A tyrosine sits partway along a helix, one turn from an arginine and a glutamate, offering an aromatic ring beside two opposite charges. It belongs to our target, a bacterial type II toxin-antitoxin system toxin of the RelE/ParE family.

The target sequence: MTQYTGKDIYADSNFEKEINLFPDDIREEMYLLFSELSDYGFLEYPNAKKLSGTDLFEVRVNHNGAWRCIYAYTQNHIVLLSAFRKKTMRTPLREINICLQRLTNLKN

The starting binder, a 124-residue nanobody: QVQLQESGGGLVQAGGSLRLSCTVSGRLLSRALLGWFRQAAGKGREFVAAMKWLANIIYHTDSVKGRFTISKDSAKNTMYLQMNSLKPEDTAVYYCAHDPLGRGYDEPSEYINWGQGTQVTVSS

The predicted pose of the binder on its target:
Amino acid sequence: MTQYTGKDIYADSNFEKEINLFPDDIREEMYLLFSELSDYGFLEYPNAKKLSGTDLFEVRVNHNGAWRCIYAYTQNHIVLLSAFRKKTMRTPLREINICLQRLTNLKN
Amino acid sequence: QVQLQESGGGLVQAGGSLRLSCTVSGRLLSRALLGWFRQAAGKGREFVAAMKWLANIIYHTDSVKGRFTISKDSAKNTMYLQMNSLKPEDTAVYYCAHDPLGRGYDEPSEYINWGQGTQVTVSS
């Protein structure tokens, strides 16, 4: 009997459209990271990090730009909230607020 | 060429549970999306849930949220739909389907390969 150590990943309805805008090679790297995130329940820096002052995390790919997917933990799952190309050193407050709003829609 | 086979349907009382299985044969691309759809008598195929096979990202329709859970067993090349708290309105033929490009999760027209379907009947 296999013991689960991972978590299911759900995504906001906007996530699919957002990540489909990524170049193919970047999107495939993200998919592999999501698989690892699901299997182990976490990712280690530099592949992911917590956003300071929030309960949000980002998956990180730094290949031909800075690419980010924001996620959070719920009680039972991981939820993917947004996908974007980062243009500054810090994630903008607007993006954080969008993710928090989307997180409410995915509760449970 | 991808082939799909559903199993696990049947008759169950309202409030009960069923687990559907979808066995996949053939090559799955990294973007591949596998979905569950259902068709009640006289209606079109309705999206239930889907997952990105490699990425493990899960989508579901609002009406089954909290009641149905999609999962996979990669070693068995099998996708599952655990259906709990079943209601008579869940009565339908359930299909699994495959979209190799994974461009949209809830559009039946994007799915290329379909299983034969398995009947789920929920009695009151």
């Amino acid at each position: 009997m296999t013991q689960y150590t991972g978590k299911d990943i759900y995504a906001d309805s906007n996530f699919e459209k957002e990540i489909n805008l990524f170049p193919d090679d970047i999107r495939e790297e993200m998919y592999l990271l999501f698989s690892e995130l699901s299997d182990y329940g976490f990712l280690e820096y530099p592949n992911a990090k917590k956003l300071s002052g929030t309960d949000l995390f980002e998956v990180r790919v730094n290949h031909n730009g800075a690419w980010r997917c924001i996620y959070a933990y719920t009680q039972n799952h991981i939820v993917l909230l947004s996908a974007f190309r980062k243009k500054t050193m810090r994630t903008p407050l607007r993006e954080i607020n969008i993710c928090l709003q989307r997180l409410t829609n995915l509760k449970n | 060429q991808v082939q799909l086979q559903e199993s696990g349907g049947g008759l169950v009382q309202a409030g009960g549970s069923l687990r559907l299985s979808c066995t996949v044969s053939g090559r799955l691309l990294s973007r591949a999306l596998l979905g569950w759809f259902r068709q009640a008598a006289g209606k079109g195929r309705e999206f239930v849930a889907a997952m990105k096979w490699l990425a493990n990202i899960i989508y579901h329709t609002d009406s089954v949220k909290g009641r149905f859970t999609i999962s996979k067993d990669s070693a068995k090349n099998t996708m599952y739909l655990q259906m709990n708290s079943l209601k008579p309105e869940d009565t339908a033929v359930y299909y699994c389907a495959h979209d190799p490009l994974g461009r949209g999760y809830d559009e039946p027209s994007e799915y290329i390969n379909w299983g034969q379907g398995t009947q789920v009947t929920v009695s009151s």

Every structure and binding effect here is a computer prediction rather than a measurement. Residues are numbered sequentially along each chain, not by an antibody scheme. Each design mutates the binding loops (CDRs) of the best nanobody so far, the incumbent.

## Design 1: Tyr59Arg

The starting nanobody has no reliable pose, so the contacts of its CDR2 residue Tyr59 are unknown. Is Tyr59Arg tolerated without loss of affinity?

Result: No, predicted affinity falls. The pose remains uncertain and offers no explanation.

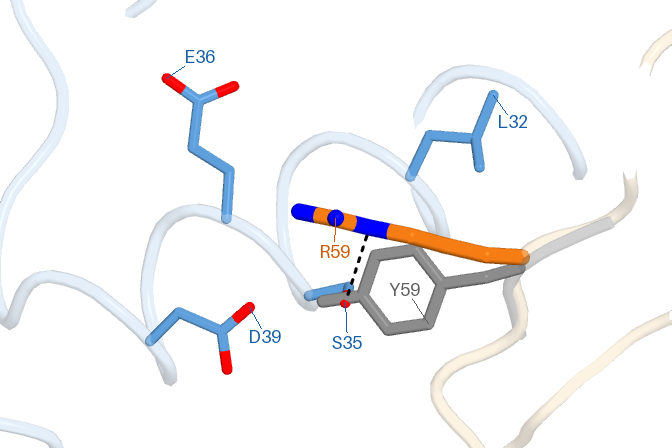
Tyr59Arg, with the old binder laid onto the new pose: old side chain gray, new one orange, and target Leu32, Ser35, Glu36 and Asp39 blue. Each close-up shows one of several predicted models, with close polar atoms joined by dashes; the description keeps to bonds found in a majority of the models.

## Design 2: Ile58Gly

Its neighbour Ile58 likewise has no known partners. Is binding lost with Ile58Gly?

Result: Yes, predicted binding declines, again without a trustworthy pose. Glycine may make this stretch too flexible.

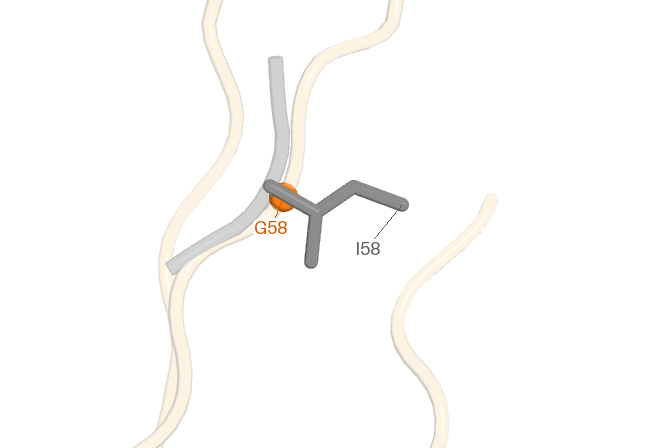
Ile58Gly, with the old binder laid onto the new pose and no target residue near enough to draw.

## Design 3: Arg31Val

The binder's Arg31 lies in CDR1, its contacts also unknown. Would Arg31Val make this a poorer binder?

Result: No, a better one in the prediction, and it becomes the incumbent. A credible pose emerges, with Val31 against target Arg27, Glu28 and Tyr31. Compact valine probably fits where arginine would be crowded or repelled by target Arg27.

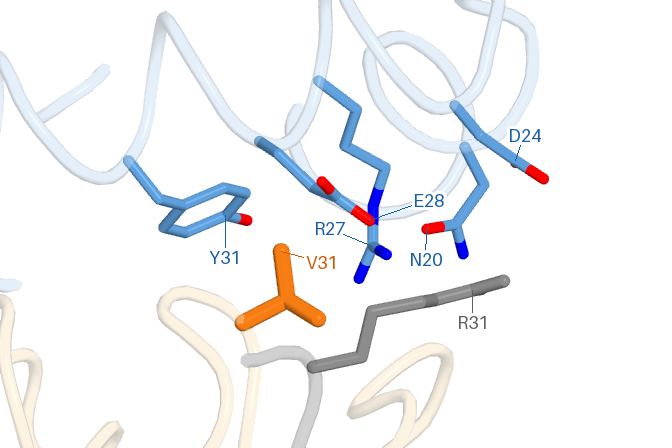
Arg31Val with target Asn20, Asp24, Arg27, Glu28 and Tyr31.

## Design 4: Ser30Gln

In CDR1, Ser30 hydrogen bonds to the backbone of target Glu28 and touches target Leu32. What does Ser30Gln do to affinity?

Result: It reduces predicted affinity. Glutamine keeps the Leu32 contact but loses the hydrogen bond, perhaps being too long for so close a partner. Binder Arg103 also loses contacts with target Asn20.

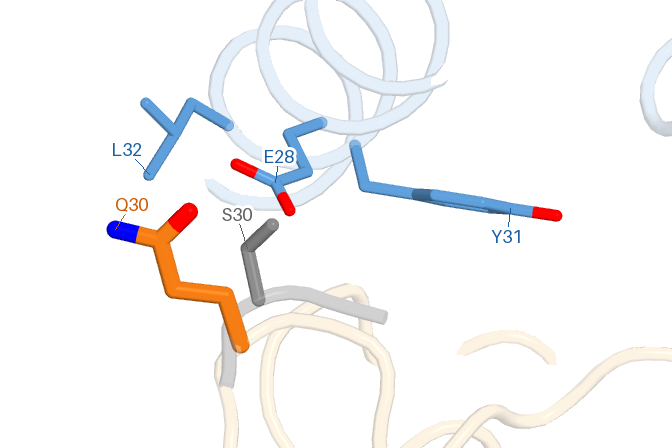
Ser30Gln with target Glu28, Tyr31 and Leu32.

## Design 5: Leu54Pro and Ile58Asp

In CDR2, Leu54 grazes target Ser35, while Ile58 rests on target Asp8 and Tyr10 and pairs backbones with Ile9 between them. Is the variant with Leu54Pro and Ile58Asp stronger or weaker than the incumbent?

Result: Weaker, as modelled. Pro54 gains a backbone hydrogen bond to Ser35, but Asp58 only brushes Ile9, and binder Asn56 loses its own backbone pairing with that residue. A negative charge near target Asp8 may disrupt the pairing, though proline could share the blame.

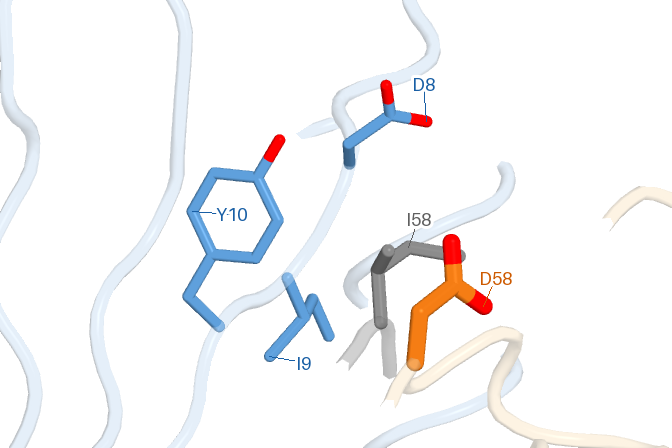
Ile58Asp with target Asp8, Ile9 and Tyr10.

## Design 6: Ile58Leu

The incumbent's Ile58 still lies along target Asp8, Ile9 and Tyr10. How does Ile58Leu affect binding?

Result: Very favourably. Predicted binding improves greatly, and Leu58 is carried forward. The contacts are unchanged and do not explain the gain. Moving the side chain's branch away from the backbone may simply ease the fit.

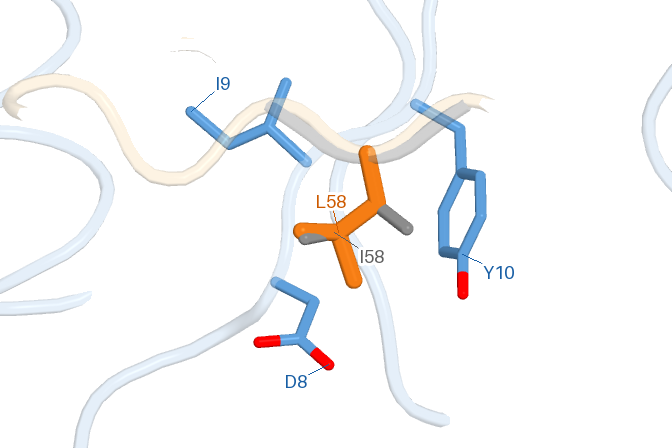
Ile58Leu with target Asp8, Ile9 and Tyr10.

## Design 7: Leu54Phe, Asn56Gly and Leu58Ile

The backbone of binder Leu54 now bonds to target Ser35. Binder Asn56 hydrogen bonds to target Asp8 and, like Leu58, pairs with target Ile9. Are Leu54Phe, Asn56Gly and Leu58Ile tolerated together?

Result: No, predicted affinity drops sharply. Positions 54 and 58 keep their contacts, but Gly56 loses both hydrogen bonds. Undoing the helpful Ile58Leu probably hurts, and glycine may add to the cost.

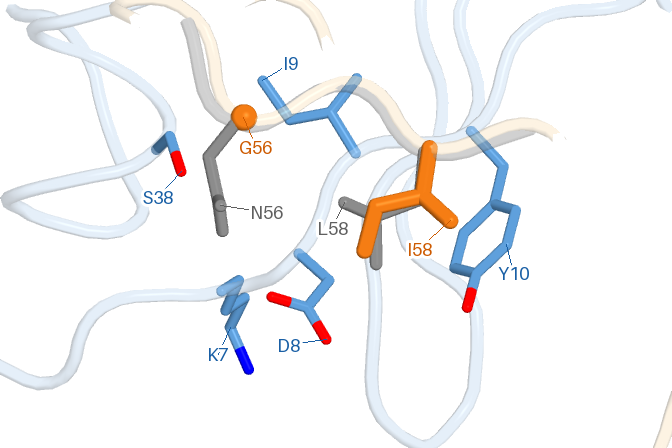
Leu58Ile and Asn56Gly with target Lys7, Asp8, Ile9, Tyr10 and Ser38.

## Design 8: Ser30Arg

Binder Ser30 still meets the target's Glu28 backbone and Leu32. Is binding lost with Ser30Arg?

Result: Yes, computed binding declines. Arg30 forms a salt bridge with Glu28, and binder Lys52 another with target Glu16. But serine's contacts disappear, as do binder Asn56's bonds to target Asp8 and Ile9. The new charge pairs apparently cannot repay those losses.

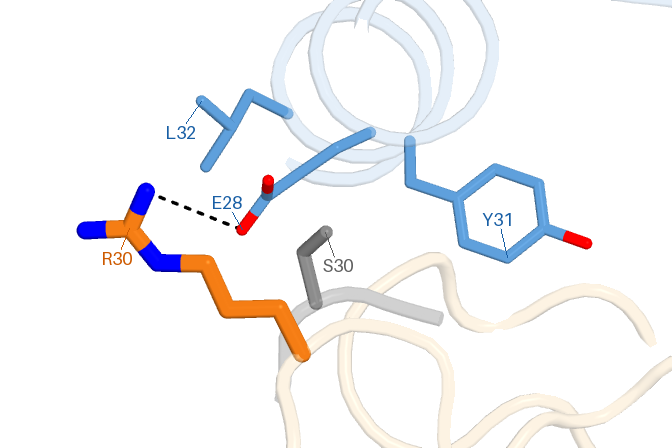
Ser30Arg with target Glu28, Tyr31 and Leu32.

## Design 9: Leu54Phe

Binder Leu54 uses its backbone to hold target Ser35. Suppose Leu54Phe is present alone: is the binder poorer?

Result: No, it is predicted to be about as good, and the incumbent stays. The backbone bond survives, suggesting that either hydrophobic side chain serves. This points to the other two mutations as the trouble in design 7.

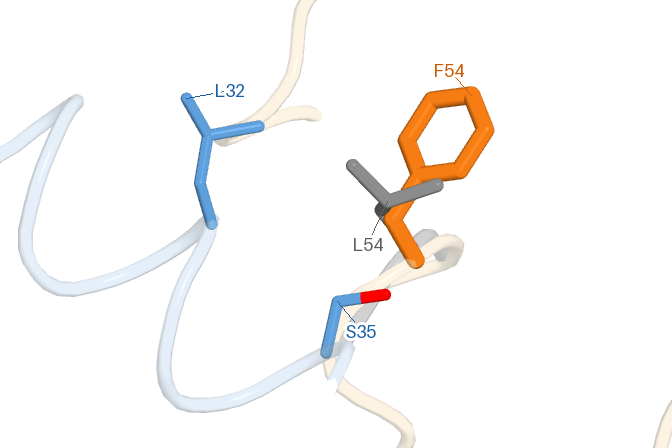
Leu54Phe with target Leu32 and Ser35.

## Design 10: Arg103Gln

In CDR3, Arg103 packs and hydrogen bonds with target Asn20 and forms a salt bridge with target Asp24, close to the like charge of target Arg27. What does Arg103Gln do to affinity?

Result: It greatly reduces predicted affinity. Glutamine keeps the packing and its own backbone's bond to Asn20, but loses the second hydrogen bond and the salt bridge. These seem to matter more than relief from repulsion.

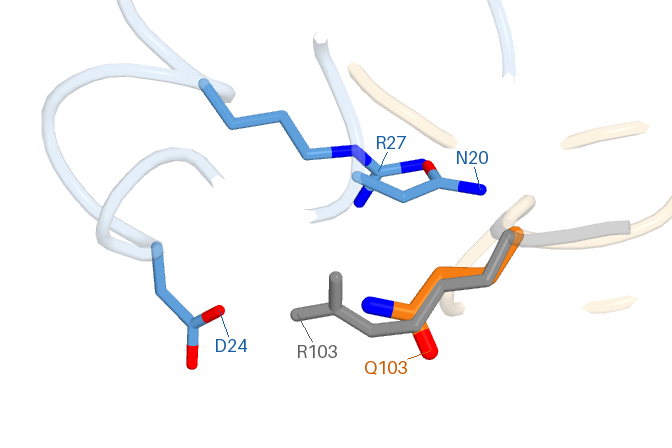
Arg103Gln with target Asn20, Asp24 and Arg27.

## Design 11: Ala55Asn

Ala55 in CDR2 nestles against target Phe34. Is the Ala55Asn variant stronger or weaker than the incumbent?

Result: Far weaker in the prediction, with no dependable pose. A larger, polar side chain probably cannot occupy the space that suits alanine's methyl group.

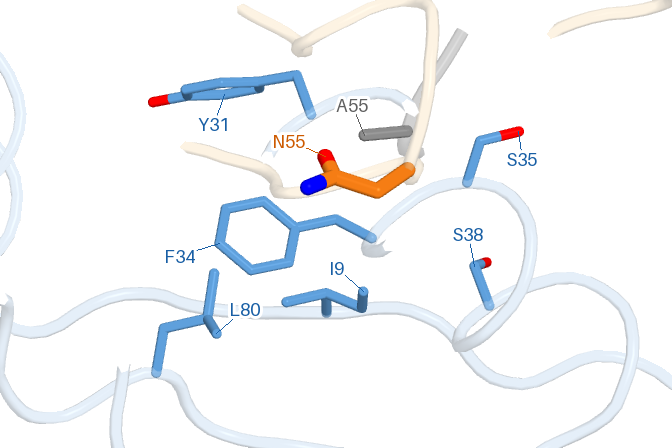
Ala55Asn laid onto the earlier pose, with target Ile9, Tyr31, Phe34, Ser35, Ser38 and Leu80.

## Design 12: Ala55Thr

Threonine would put a branched side chain at the same contact with target Phe34. What is the effect of Ala55Thr?

Result: Very unfavourable. Predicted binding suffers badly, and the binder again cannot be placed with confidence. Both replacements add bulk and polarity, suggesting a tight, nonpolar spot.

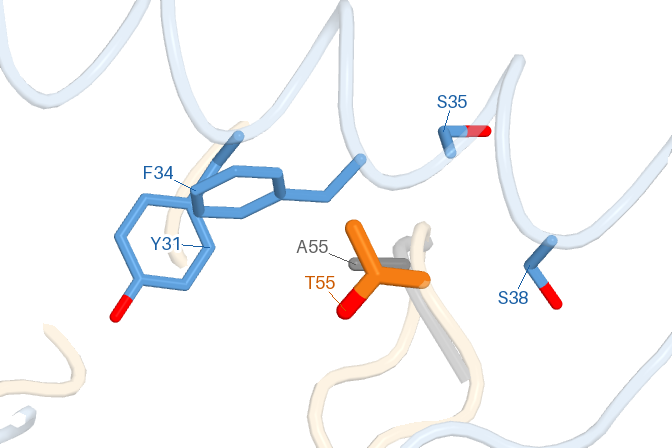
Ala55Thr laid onto the earlier pose, with target Tyr31, Phe34, Ser35 and Ser38.

## Design 13: Val31Thr

Binder Val31 touches target Arg27, Glu28 and Tyr31. Is Val31Thr tolerated?

Result: Yes, with predicted affinity about unchanged, so the incumbent keeps valine. Threonine retains only the Tyr31 contact, while shifts elsewhere include a salt bridge from binder Lys52 to target Glu16. Its valine-like shape may be enough.

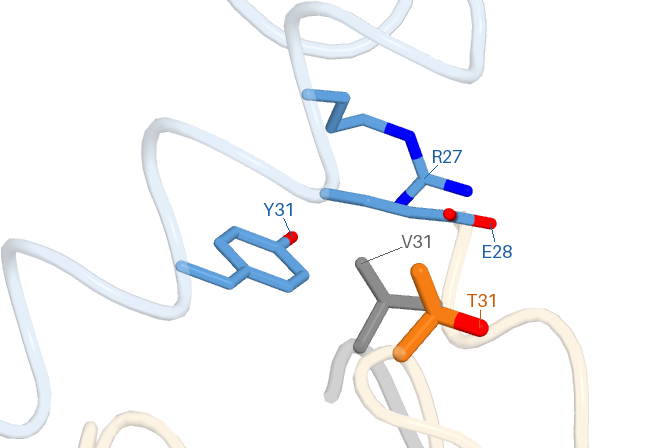
Val31Thr with target Arg27, Glu28 and Tyr31.

## Design 14: Leu101Arg and Arg103Tyr

In CDR3, Leu101's backbone bonds to target Arg27, and Arg103 engages target Asn20 and Asp24. Is binding lost with Leu101Arg plus Arg103Tyr?

Result: No, predicted binding improves, and both join the incumbent. Arg101 keeps the backbone bond. Tyr103 still holds Asn20, hydrogen bonds to Asp24 and lies against Arg27. Unlike glutamine, tyrosine may remove the repulsion while satisfying Asp24, though neither mutation is tested alone.

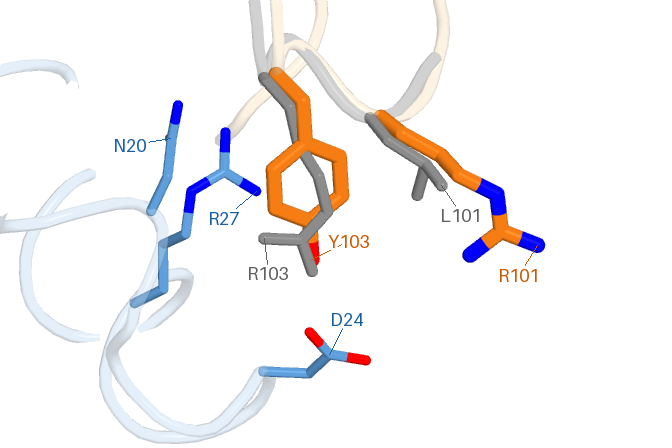
Arg103Tyr and Leu101Arg with target Asn20, Asp24 and Arg27.

## Design 15: Leu29Tyr, Ser30Ala and Trp53Tyr

Binder Leu29 in CDR1 and Trp53 in CDR2 make no consistent contact, while Ser30 meets target Glu28 and Leu32. Would Leu29Tyr, Ser30Ala and Trp53Tyr together make a poorer binder?

Result: No, a better one as modelled, and all three are kept. Tyr29 leans on target Glu28, which also hydrogen bonds to the backbones of binder Ala30 and Val31. Ala30 touches target Tyr31 and Leu32, while binder Tyr53 finds no lasting partner. CDR1 seems to sit more snugly, but the credit cannot be divided.

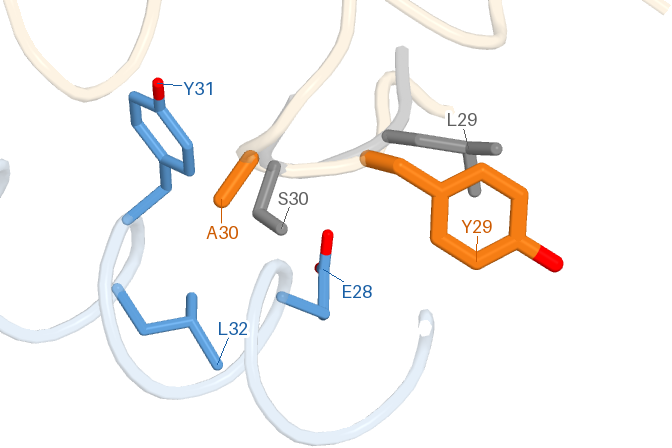
Ser30Ala and Leu29Tyr with target Glu28, Tyr31 and Leu32.

## Design 16: Leu54Asn

Binder Leu54 retains its backbone bond to target Ser35. What does Leu54Asn do to affinity?

Result: It lowers predicted affinity. The bond persists, but binder Val31 and Ile57 lose packing against target Glu28 and Leu80, respectively. Since phenylalanine is tolerated, hydrophobic bulk here may help seat the loops.

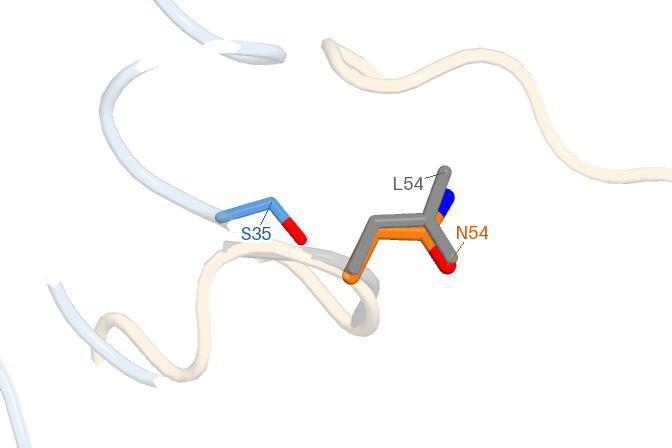
Leu54Asn with target Ser35.

## Design 17: Asn56Gly and Tyr103Pro

Binder Asn56 bonds to target Asp8 and Ile9, and binder Tyr103 meets target Asn20, Asp24 and Arg27. Is the variant with Asn56Gly and Tyr103Pro stronger or weaker?

Result: Far weaker by prediction, and the pose becomes uncertain. Glycine may loosen the strand pairing, while proline lacks both a backbone NH and tyrosine's hydroxyl. Either or both could be responsible.

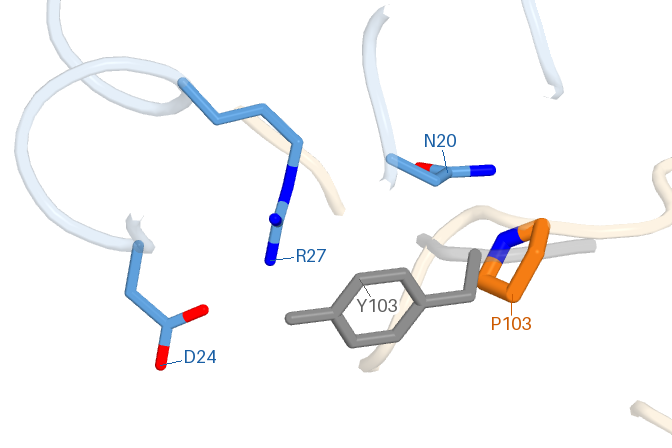
Tyr103Pro with target Asn20, Asp24 and Arg27.

## What this target wants

The best overall is design 15, predicted to bind far better than the start, with a confidently modelled interface. It carries Leu29Tyr, Ser30Ala, Arg31Val, Trp53Tyr, Ile58Leu, Leu101Arg and Arg103Tyr.

Its sequence: QVQLQESGGGLVQAGGSLRLSCTVSGRLYAVALLGWFRQAAGKGREFVAAMKYLANILYHTDSVKGRFTISKDSAKNTMYLQMNSLKPEDTAVYYCAHDPRGYGYDEPSEYINWGQGTQVTVSS

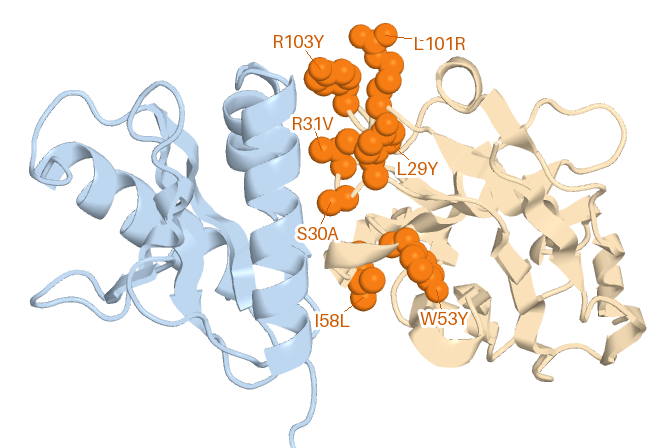
The final complex, with the target pale blue, the binder pale orange and side chains that differ from the start as orange spheres.

Along the target's Asp8 to Tyr10, the predictions favor backbone pairing through binder Asn56 and Leu58, with leucine much preferred to isoleucine. Between them, binder Ile57 packs against target Ile9, Tyr31 and Leu80, and nearby binder Tyr59 bonds to target Glu16. CDR2 also does best with alanine at 55, facing target Phe34, and a large hydrophobic residue at 54.

Around target Glu28 and Tyr31, they favor small side chains at binder positions 30 and 31. In CDR3, they favor backbone bonds from 101 and 102 to target Arg27, and a side chain at 103 that reaches target Asp24.

They disfavor long side chains at binder positions 30 and 31, larger polar ones at 55, asparagine at 54, glycine at 58 and glutamine at 103. Glycine at 56, aspartate at 58 and proline at 54 or 103 also look worth avoiding, though they appear only alongside other mutations.